Antibody Fv mutations against a PRORP domain-containing protein

The target is the pentacotripeptide-repeat region of a PRORP domain-containing protein from Brassicaceae.

Target sequence: MHWSYSRICKRVKWNSIFTYNIIIEGLCKAGKVEDAWKIFCSLDLKGVKPDVITYTTMISGLCKKGLKEEAIALFRKMKEDGPLPDSGTYNTLIRRYLRDGDRAVSAELINEMKSFGFAADASTFGLVTHMLSDGRLNKSFLDMLS

Starting Fv, numbered sequentially along each chain: VH: QVQLQESGPGLVKPSETLSLTCTVSGFSNFFSFYHWVRQAPGKGLEWLGVIIGDDLSQYNTPFTSRLTISVDTSKNQFSLKLSSVTAADTAVYYCARESLPSPPHWGQGTLVTVSS VL: EIVLTQSPDFQSVTPKEKVTITCRASQSVGRRLHWYQQKPDQSPKLLIKHASTLVSGIPSRFSGSGSGTDFTLTINSLEAEDAATYYCQQSYGGIYTFGQGTKLEIK

Predicted structure:
């Protein structure tokens, strides 16, 4: 009876989208967003199709660096030529625009998210609640999320 | 309003290096793909290559041994060098910027003639 | 290399007629197929991106369809200003290629 050694999981592929998603996330967490972007762009050159995780990870990295125009541009590319955005994609963008004070864009994103049946996640509710308590938002934003 | 302008010699001698520069208003090596495309007189469009950032490039297969695309971010420029040219390299050369989600923007093109 | 083959090479067309130009790819490019218009002594101009998406500012008489290997550009009611050479272009597979072009002339 031997445990752990007989359960070695086989990796899918070293050059698969799974591997690239890990690398992109690591670079984004290290603050190396330009390097992450270069790898994201190289996927097209290699014929590797980015998935929802690839796009959302890259969008999140851009948002954390305050590059919201770039993040929304990538989101629009995702809608045109990539996988369908999911709840995580929308919530990531909404939080960035809320933090930047862009209430009109935030409201548009919230309405679009809701039209696909997605809801604000706990982080988005928390941000809205915090911004209500410090006066940056009014109650109408909380009502919009419900 | 992105503007691209090709510049460089209009005449190059055979066996020498063709060298062109594209100056870009609002240059960014972060989100933009910068391309070179050429068109021989009376012929179709031929993609030469692309650069992203200052060092990630891809060249069309016939050009991999002769073509270099490079960036000078301090001048908002990217450049084409094509070595060992012949008369077959006579063409109008276009630079172009592909930026998501914007439509690609093209320079006006510059004719380069390879002749003794 | 992904080869794009357009048909026809040339077409002489009466104004107000419907024009159809086809592009066949040597392997699937999904929806990463784009259409350009080029008039004499001008830079190429993007008309249609991602097989069927009309670029802002392009007249609605232009449309695109297809996916995979077979694509079509349609001009519904040709205008005199549409006399040009049309190119398909693929952005799949790491090396971009253009079709050989289709020249439209007015009768």
């Amino acid at each position: 009876m031997h445990w752990s050694y007989s359960r070695i999981c086989k990796r899918v592929k070293w050059n698969s989208i799974f591997t690239y998603n890990i690398i992109i996330e690591g670079l984004c967490k290290a603050g190396k967003v330009e390097d992450a972007w270069k790898i994201f762009c190289s996927l097209d050159l290699k014929g590797v199709k980015p998935d929802v995780i690839t796009y959302t990870t890259m969008i999140s990295g851009l948002c954390k660096k305050g590059l919201k125009e770039e993040a929304i541009a990538l989101f629009r590319k995702m809608k045109e030529d990539g996988p369908l955005p999911d709840s995580g994609t929308y919530n990531t963008l909404i939080r960035r625009y809320l933090r930047d004070g862009d209430r009109a864009v935030s409201a548009e994103l919230i309405n679009e998210m809701k039209s696909f049946g997605f809801a604000a996640d706990a982080s988005t509710f928390g941000l809205v609640t915090h911004m209500l308590s410090d006066g940056r938002l009014n109650k109408s934003f909380l009502d919009m999320l419900s | 309003q992105v503007q691209l302008q090709e510049s460089g010699p209009g005449l190059v001698k055979p066996s020498e290096t063709l060298s062109l520069t594209c100056t870009v208003s609002g240059f960014s090596n972060f989100f933009s793909f910068y391309h070179w495309v050429r068109q021989a007189p009376g012929k179709g469009l031929e993609w030469l290559g692309v650069i992203i950032g200052d060092d990630l490039s891809q060249y069309n297969t016939p050009f991999t041994s002769r073509l270099t695309i490079s960036v000078d971010t301090s001048k908002n420029q990217f450049s084409l060098k094509l070595s060992s040219v012949t008369a077959a390299d006579t063409a109008v050369y276009y630079c172009a910027r592909e930026s998501l989600p914007s439509p690609p923007h093209w320079g006006q093109g510059t004719l380069v003639t390879v002749s003794s | 290399e992904i080869v794009l083959t357009q048909s026809p090479d040339f077409q002489s067309v009466t104004p107000k007629e419907k024009v159809t130009i086809t592009c066949r790819a040597s392997q699937s490019v999904g929806r990463r197929l784009h259409w350009y218009q080029q008039k004499p002594d001008q830079s190429p101009k993007l008309l249609i991106k991602h097989a069927s998406t009309l670029v802002s500012g392009i007249p609605s008489r232009f449309s695109g369809s297809g996916s995979g290997t077979d694509f079509t550009l349609t001009i519904n009611s040709l205008e005199a200003e549409d006399a040009a050479t049309y190119y398909c272009q693929q952005s799949y597979g790491g090396i971009y290629t253009f079709g050989q072009g289709t020249k439209l002339e007015i009768k």

Every structure and every effect on binding below is a computer's judgement of a modelled interface, and none is measured.

1. The first design pairs heavy-chain Phe30His with light-chain Arg32Glu, and the predicted effect is strongly negative. In the parent sequence, Phe30 of CDR-H1 lies against target Glu34, Trp37, Leu62 and Leu67, with a backbone hydrogen bond to Trp37. Arg32 of CDR-L1 forms salt bridges with target Asp44 and Asp81, although it also sits near the positive target Lys77. The mutant cannot be placed reliably on the target, so its contacts are unknown. A more polar ring probably suits the largely hydrophobic patch poorly, and glutamate would be expected to repel the aspartates, but this design cannot separate those costs. Neither mutation is kept.

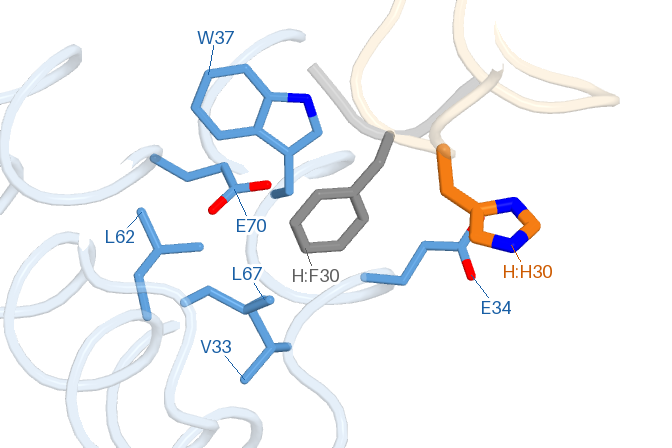
Heavy-chain Phe30His, with the old side chain in gray, the new one in orange, and target residues including Glu34, Trp37, Leu62 and Leu67 in blue. In every panel, a dashed line is a polar contact in that particular model; the text follows the consensus of the predictions, so the two can differ.

2. Light-chain Gly94Leu, in CDR-L3, has a negative predicted effect. The glycine only grazes target Asp44 and Leu45, and with leucine there is no dependable model of the complex. There may be too little room for a bulky side chain, or the loop may need a backbone shape that glycine adopts easily. The parent sequence stays as it is.

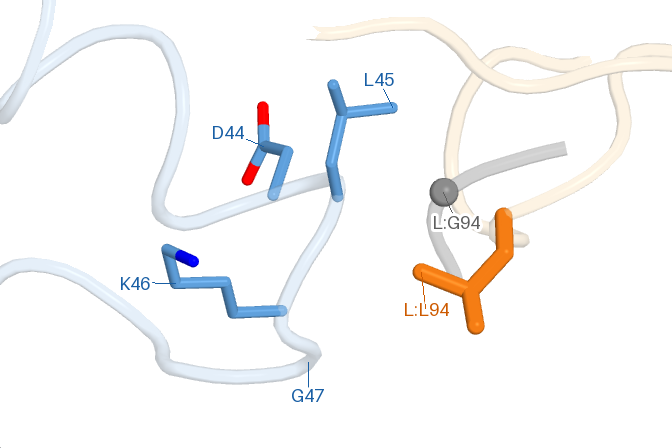
Light-chain Gly94Leu beside target Asp44, Leu45, Lys46 and Gly47.

3. For light-chain Arg32Asn on its own, the predicted effect is strongly negative. Asparagine is short and uncharged, so it cannot reproduce the salt bridges to target Asp44 and Asp81, and the position of the Fv on the target becomes uncertain. This suggests that the starting interface leans heavily on that charge pairing. Arg32 is retained.

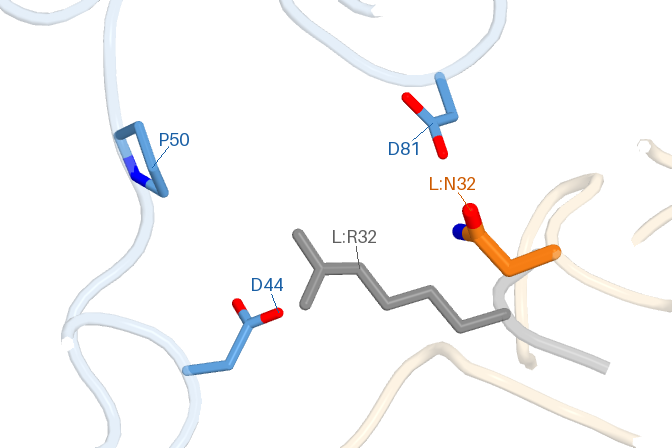
Light-chain Arg32Asn with target Asp44, Pro50 and Asp81.

4. Heavy-chain Phe31Leu, in CDR-H1, leaves the prediction about unchanged. Phenylalanine rests against target Trp37, Leu62 and Glu70, while leucine keeps Trp37 and Glu70 but falls short of Leu62. A smaller hydrophobic side chain apparently does enough of the same job, so an aromatic ring does not seem essential here. With nothing gained, the mutation is not carried forward.

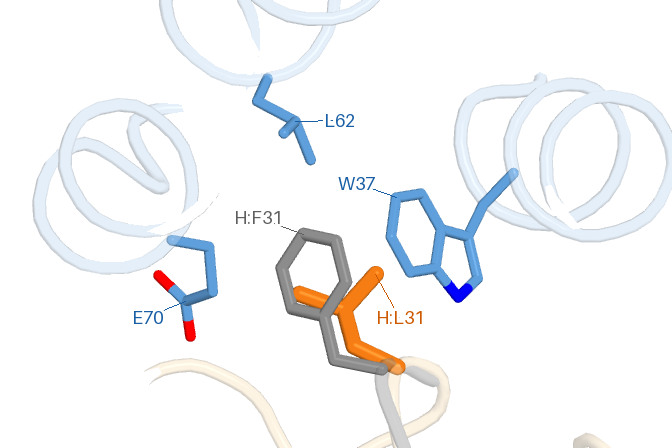
Heavy-chain Phe31Leu with target Trp37, Leu62 and Glu70.

5. Next door, heavy-chain Phe30Val gives a negative predicted effect. The phenylalanine spans target Glu34, Trp37, Leu62 and Leu67, whereas the valine design yields no trustworthy arrangement to inspect. Valine is hydrophobic too, so the likely lesson is that this position also needs the reach and flat surface of a large ring. Phe30 stays.

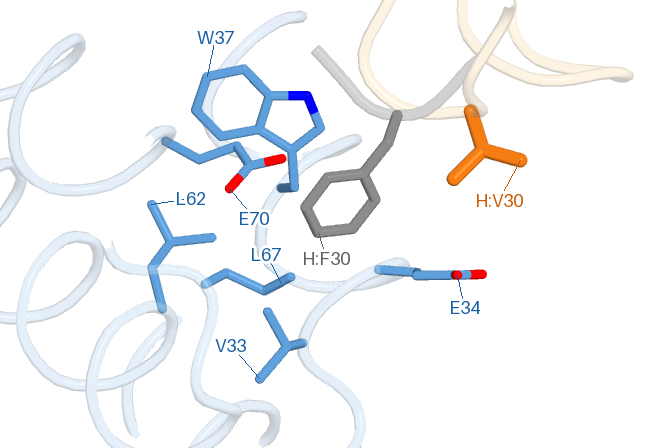
Heavy-chain Phe30Val among target residues including Glu34, Trp37, Leu62 and Leu67.

6. With heavy-chain Phe33Trp, also in CDR-H1, the predicted effect is positive. Both the old ring and the new one contact target Cys41, so no new partner accounts for the gain. The larger indole may simply cover this part of the target helix more fully. This design becomes the parent sequence.

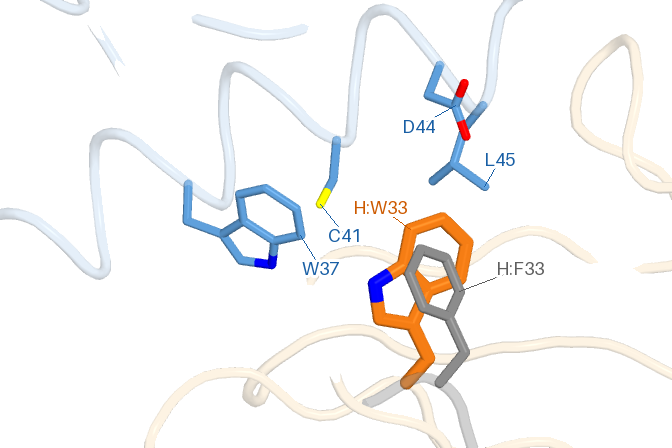
Heavy-chain Phe33Trp with target Trp37, Cys41, Asp44 and Leu45.

7. Heavy-chain Gly53Ala and Pro103Gly come together, and their predicted effect is positive. Gly53 in CDR-H2 has no consistent target contact, but the alanine methyl group reaches target Lys38, whose long aliphatic stem can support nonpolar packing. Position 103 in CDR-H3 has no lasting contact as either proline or glycine. Elsewhere, heavy-chain Trp33 now meets target Trp37. The extra packing is a plausible reason for the gain, though altered CDR-H3 flexibility could also contribute, and neither mutation can be credited alone. Both are carried forward.

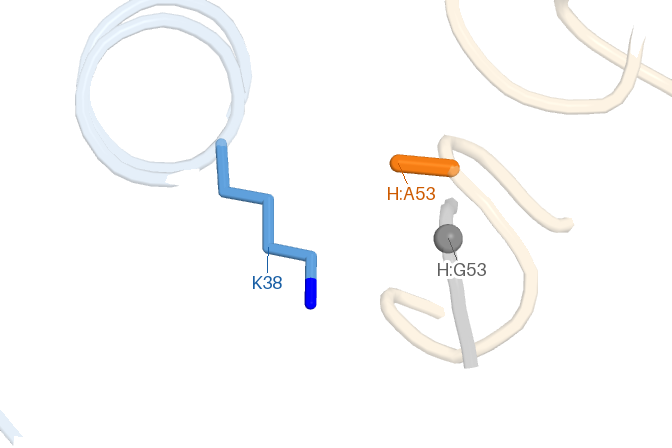
Heavy-chain Gly53Ala next to target Lys38.

8. The predicted effect of light-chain Arg32Tyr is negative. Tyrosine still lies against target Asp81 and makes a hydrogen bond to its backbone, but the arginine's salt bridges to target Asp44 and Asp81 are gone. In this parent sequence, a neutral hydrogen bond seems an incomplete substitute for a positive charge between acidic side chains. The mutation is dropped.

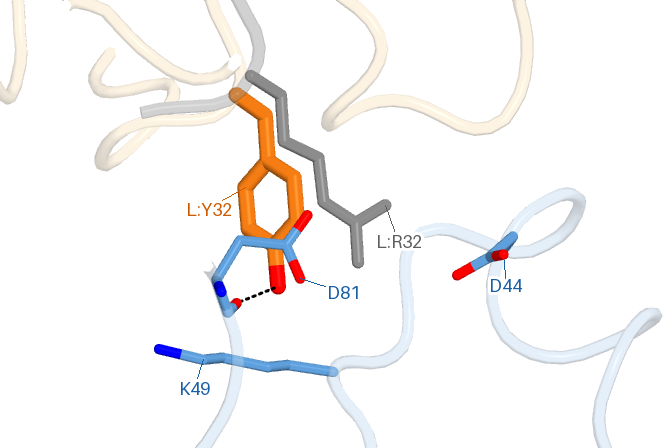
Light-chain Arg32Tyr with target Asp44, Lys49 and Asp81.

9. Heavy-chain Pro101Thr, in CDR-H3, has a positive predicted effect. Proline contacts target Ala73, whereas threonine sits against target Glu69. A small polar residue may be a better neighbour for glutamate, and removing the proline ring may let the loop settle differently. No hydrogen bond from the threonine is seen, so both explanations are tentative. Thr101 joins the parent sequence.

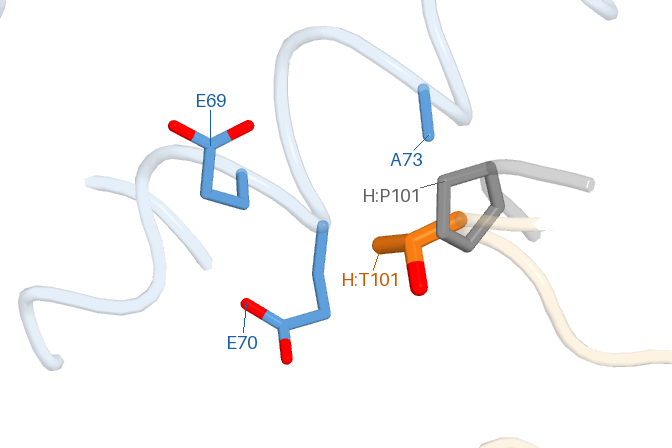
Heavy-chain Pro101Thr with target Glu69, Glu70 and Ala73.

10. Heavy-chain Leu56Tyr, in CDR-H2, comes out strongly negative in the prediction. Leucine fits against target Cys41, Ser42 and Leu45, and tyrosine keeps only Ser42. The long, rigid ring probably cannot follow this surface, leaving its hydrophobic part less well covered. The salt bridge from light-chain Lys49 to target Glu80 also disappears, suggesting that the disturbance spreads beyond the loop. Leu56 is retained.

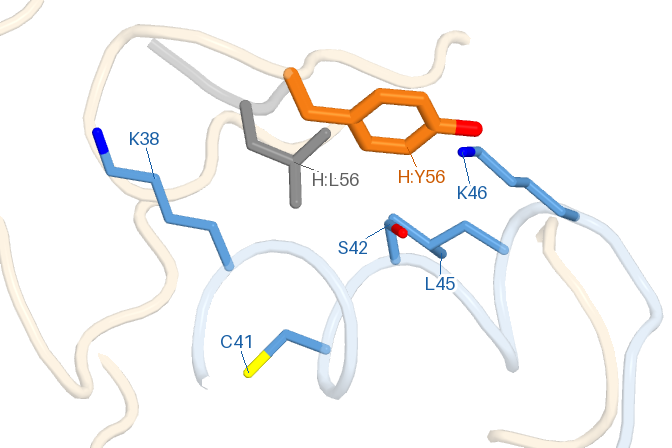
Heavy-chain Leu56Tyr with target Lys38, Cys41, Ser42, Leu45 and Lys46.

11. Light-chain Arg32Asn returns in the current parent sequence, and the predicted effect is roughly neutral. Asparagine stays in contact with target Asp81 but gives up the salt bridges to Asp44 and Asp81, and light-chain Lys49 loses its bridge to target Glu80. The same mutation is very costly in design 3. The heavy-chain mutations adopted since then may hold the complex well enough to reduce its reliance on these charges. Since tyrosine does worse than arginine in design 8, side-chain size or the later arrival of Thr101 may matter too. The parent sequence keeps arginine.

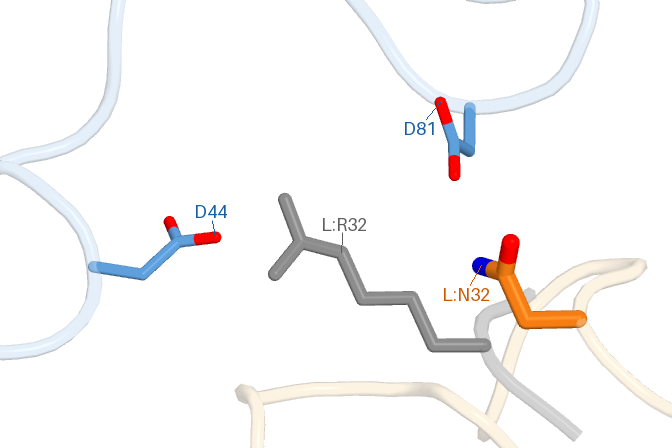
Light-chain Arg32Asn beside target Asp44 and Asp81.

12. For heavy-chain Leu100Gly, in CDR-H3, the predicted effect is strongly negative. Leucine nestles among target Trp37, Glu70, Ala73 and Leu74, while glycine merely brushes Ala73. Other contacts rearrange as well. Heavy-chain Phe31 trades target Leu62 and Leu67 for Ala73, target Lys38 loses heavy-chain Phe30 and gains heavy-chain Leu56, and light-chain Arg32 ends up near the like-charged target Lys77. Removing the leucine side chain probably leaves a hydrophobic gap that its neighbours cannot fill without giving up their own packing. The mutation is discarded.

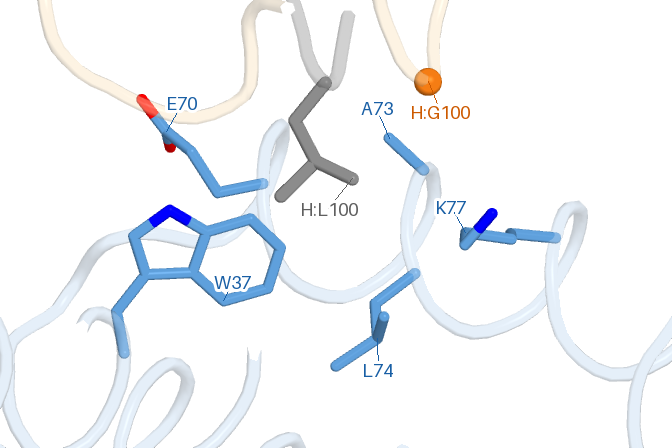
Heavy-chain Leu100Gly with target Trp37, Glu70, Ala73, Leu74 and Lys77.

13. Heavy-chain Ile52Phe, in CDR-H2, makes little predicted difference. Isoleucine contacts target Cys41, and phenylalanine extends that to target Leu45. At the same time, heavy-chain Leu56 loses its hold on target Cys41, Ser42 and Leu45. The ring appears to take over surface that its neighbour already covers, which would explain why the added contact brings no net benefit. The parent sequence is unchanged.

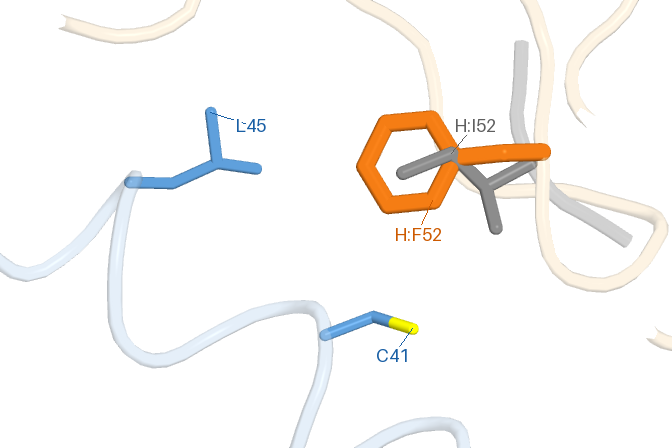
Heavy-chain Ile52Phe with target Cys41 and Leu45.

14. This design combines heavy-chain Phe30Tyr with light-chain Arg32Tyr and Lys49Ser, and the predicted effect is strongly negative. Tyr30 keeps target Glu34 but loses target Lys38. Tyr32 touches and hydrogen bonds to target Asp81, without the salt bridges to Asp44 and Asp81. At light-chain framework position 49, serine makes no stable contact where lysine pairs with target Glu80. The Fv also shifts on the target, separating heavy-chain Leu100 from target Leu74 and light-chain His50 from target Asp81. Removing so much charge pairing while adding a hydroxyl at heavy-chain position 30 may be more than the interface can absorb, but the share of each mutation is unknown. None is kept.

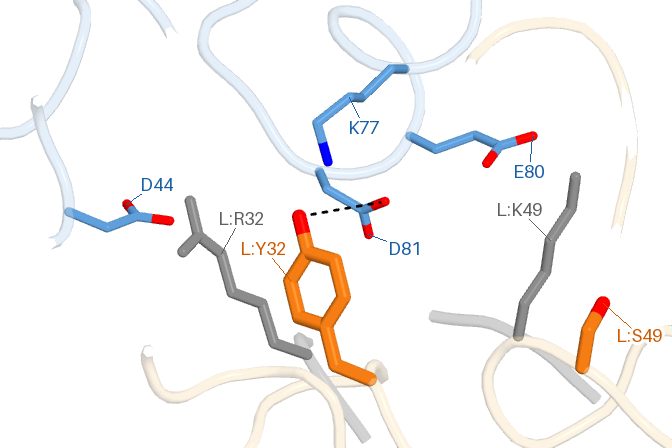
Light-chain Arg32Tyr and Lys49Ser with target Asp44, Lys77, Glu80 and Asp81.

15. Heavy-chain Ser28Ile and Ile52Val, together with light-chain Gly93Ser, have a positive predicted effect. The mutated side chains do little to explain it. Position 28 in CDR-H1 has no persistent target contact before or after, Val52 touches target Cys41 as isoleucine does, and Ser93 in CDR-L3 loses the glycine's faint contact with target Asp44. The gains are hydrogen bonds elsewhere, from the heavy-chain Phe30 backbone to target Trp37, from light-chain Arg32 to the backbone of target Asp81, and from the light-chain Tyr92 backbone to target Lys49. The mutations may act indirectly by adjusting loop shape, though none is tested alone. All three enter the parent sequence.

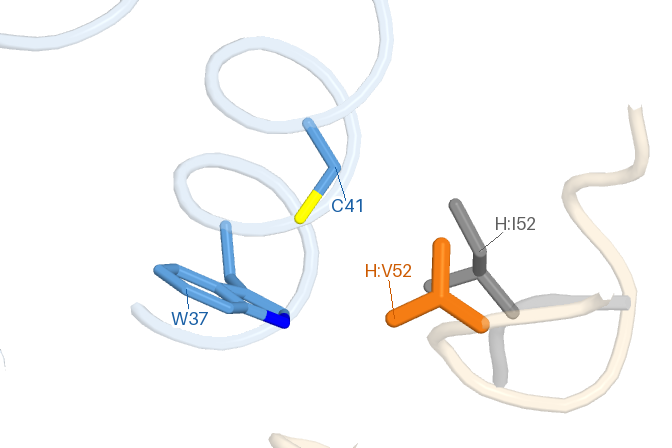
Heavy-chain Ile52Val with target Trp37 and Cys41.

16. With light-chain Ser91Thr, in CDR-L3, the predicted effect is about neutral. Neither serine nor threonine engages the target consistently, which fits a conservative change being tolerated. Heavy-chain Gln58 loses a hydrogen bond to the backbone of target Leu45, apparently at little cost. The mutation is not adopted.

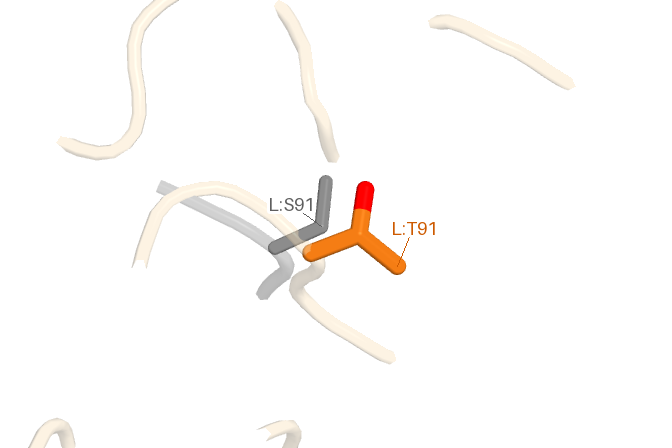
Light-chain Ser91Thr, with no target residue near enough to be drawn.

The best overall is design 15, whose interface is modelled with confidence and predicted to be far better than the starting one. It carries heavy-chain Ser28Ile, Phe33Trp, Ile52Val, Gly53Ala, Pro101Thr and Pro103Gly, plus light-chain Gly93Ser.

Final Fv: VH: QVQLQESGPGLVKPSETLSLTCTVSGFINFFSWYHWVRQAPGKGLEWLGVIVADDLSQYNTPFTSRLTISVDTSKNQFSLKLSSVTAADTAVYYCARESLTSGPHWGQGTLVTVSS VL: EIVLTQSPDFQSVTPKEKVTITCRASQSVGRRLHWYQQKPDQSPKLLIKHASTLVSGIPSRFSGSGSGTDFTLTINSLEAEDAATYYCQQSYSGIYTFGQGTKLEIK

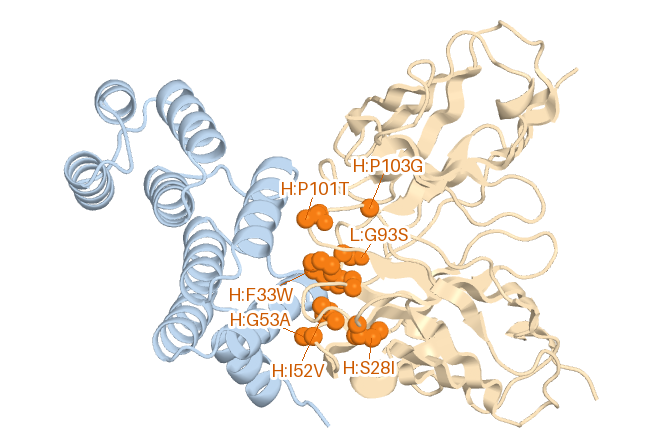
The whole final complex, with the target in pale blue, the Fv in pale orange and the side chains that differ from the start as orange spheres.

Against this target, the predictions favor a hydrophobic heavy-chain cluster around target Trp37, built from Phe30, Phe31, Trp33 and Leu100. Position 30 does best with phenylalanine among the residues tried, position 31 also accepts leucine, position 33 prefers tryptophan to phenylalanine, and position 100 appears to need a substantial nonpolar side chain. Nearby, threonine is favored over proline at heavy-chain position 101. Along target Lys38, Cys41, Ser42 and Leu45, the favored design uses compact aliphatic residues at heavy-chain positions 52, 53 and 56, with heavy-chain Asp55 pairing with Lys38 and heavy-chain Gln58 resting on Leu45.

On the light chain, the predictions favor Arg32 facing target Asp44 and Asp81, supported by Lys49 and His50 near target Glu80 and Asp81, although the salt bridges can be spared in one design with an improved heavy chain. They argue against shrinking heavy-chain Phe30 or Leu100, placing tyrosine at heavy-chain position 56 or light-chain position 32, and replacing light-chain Gly94 with a bulky residue such as leucine.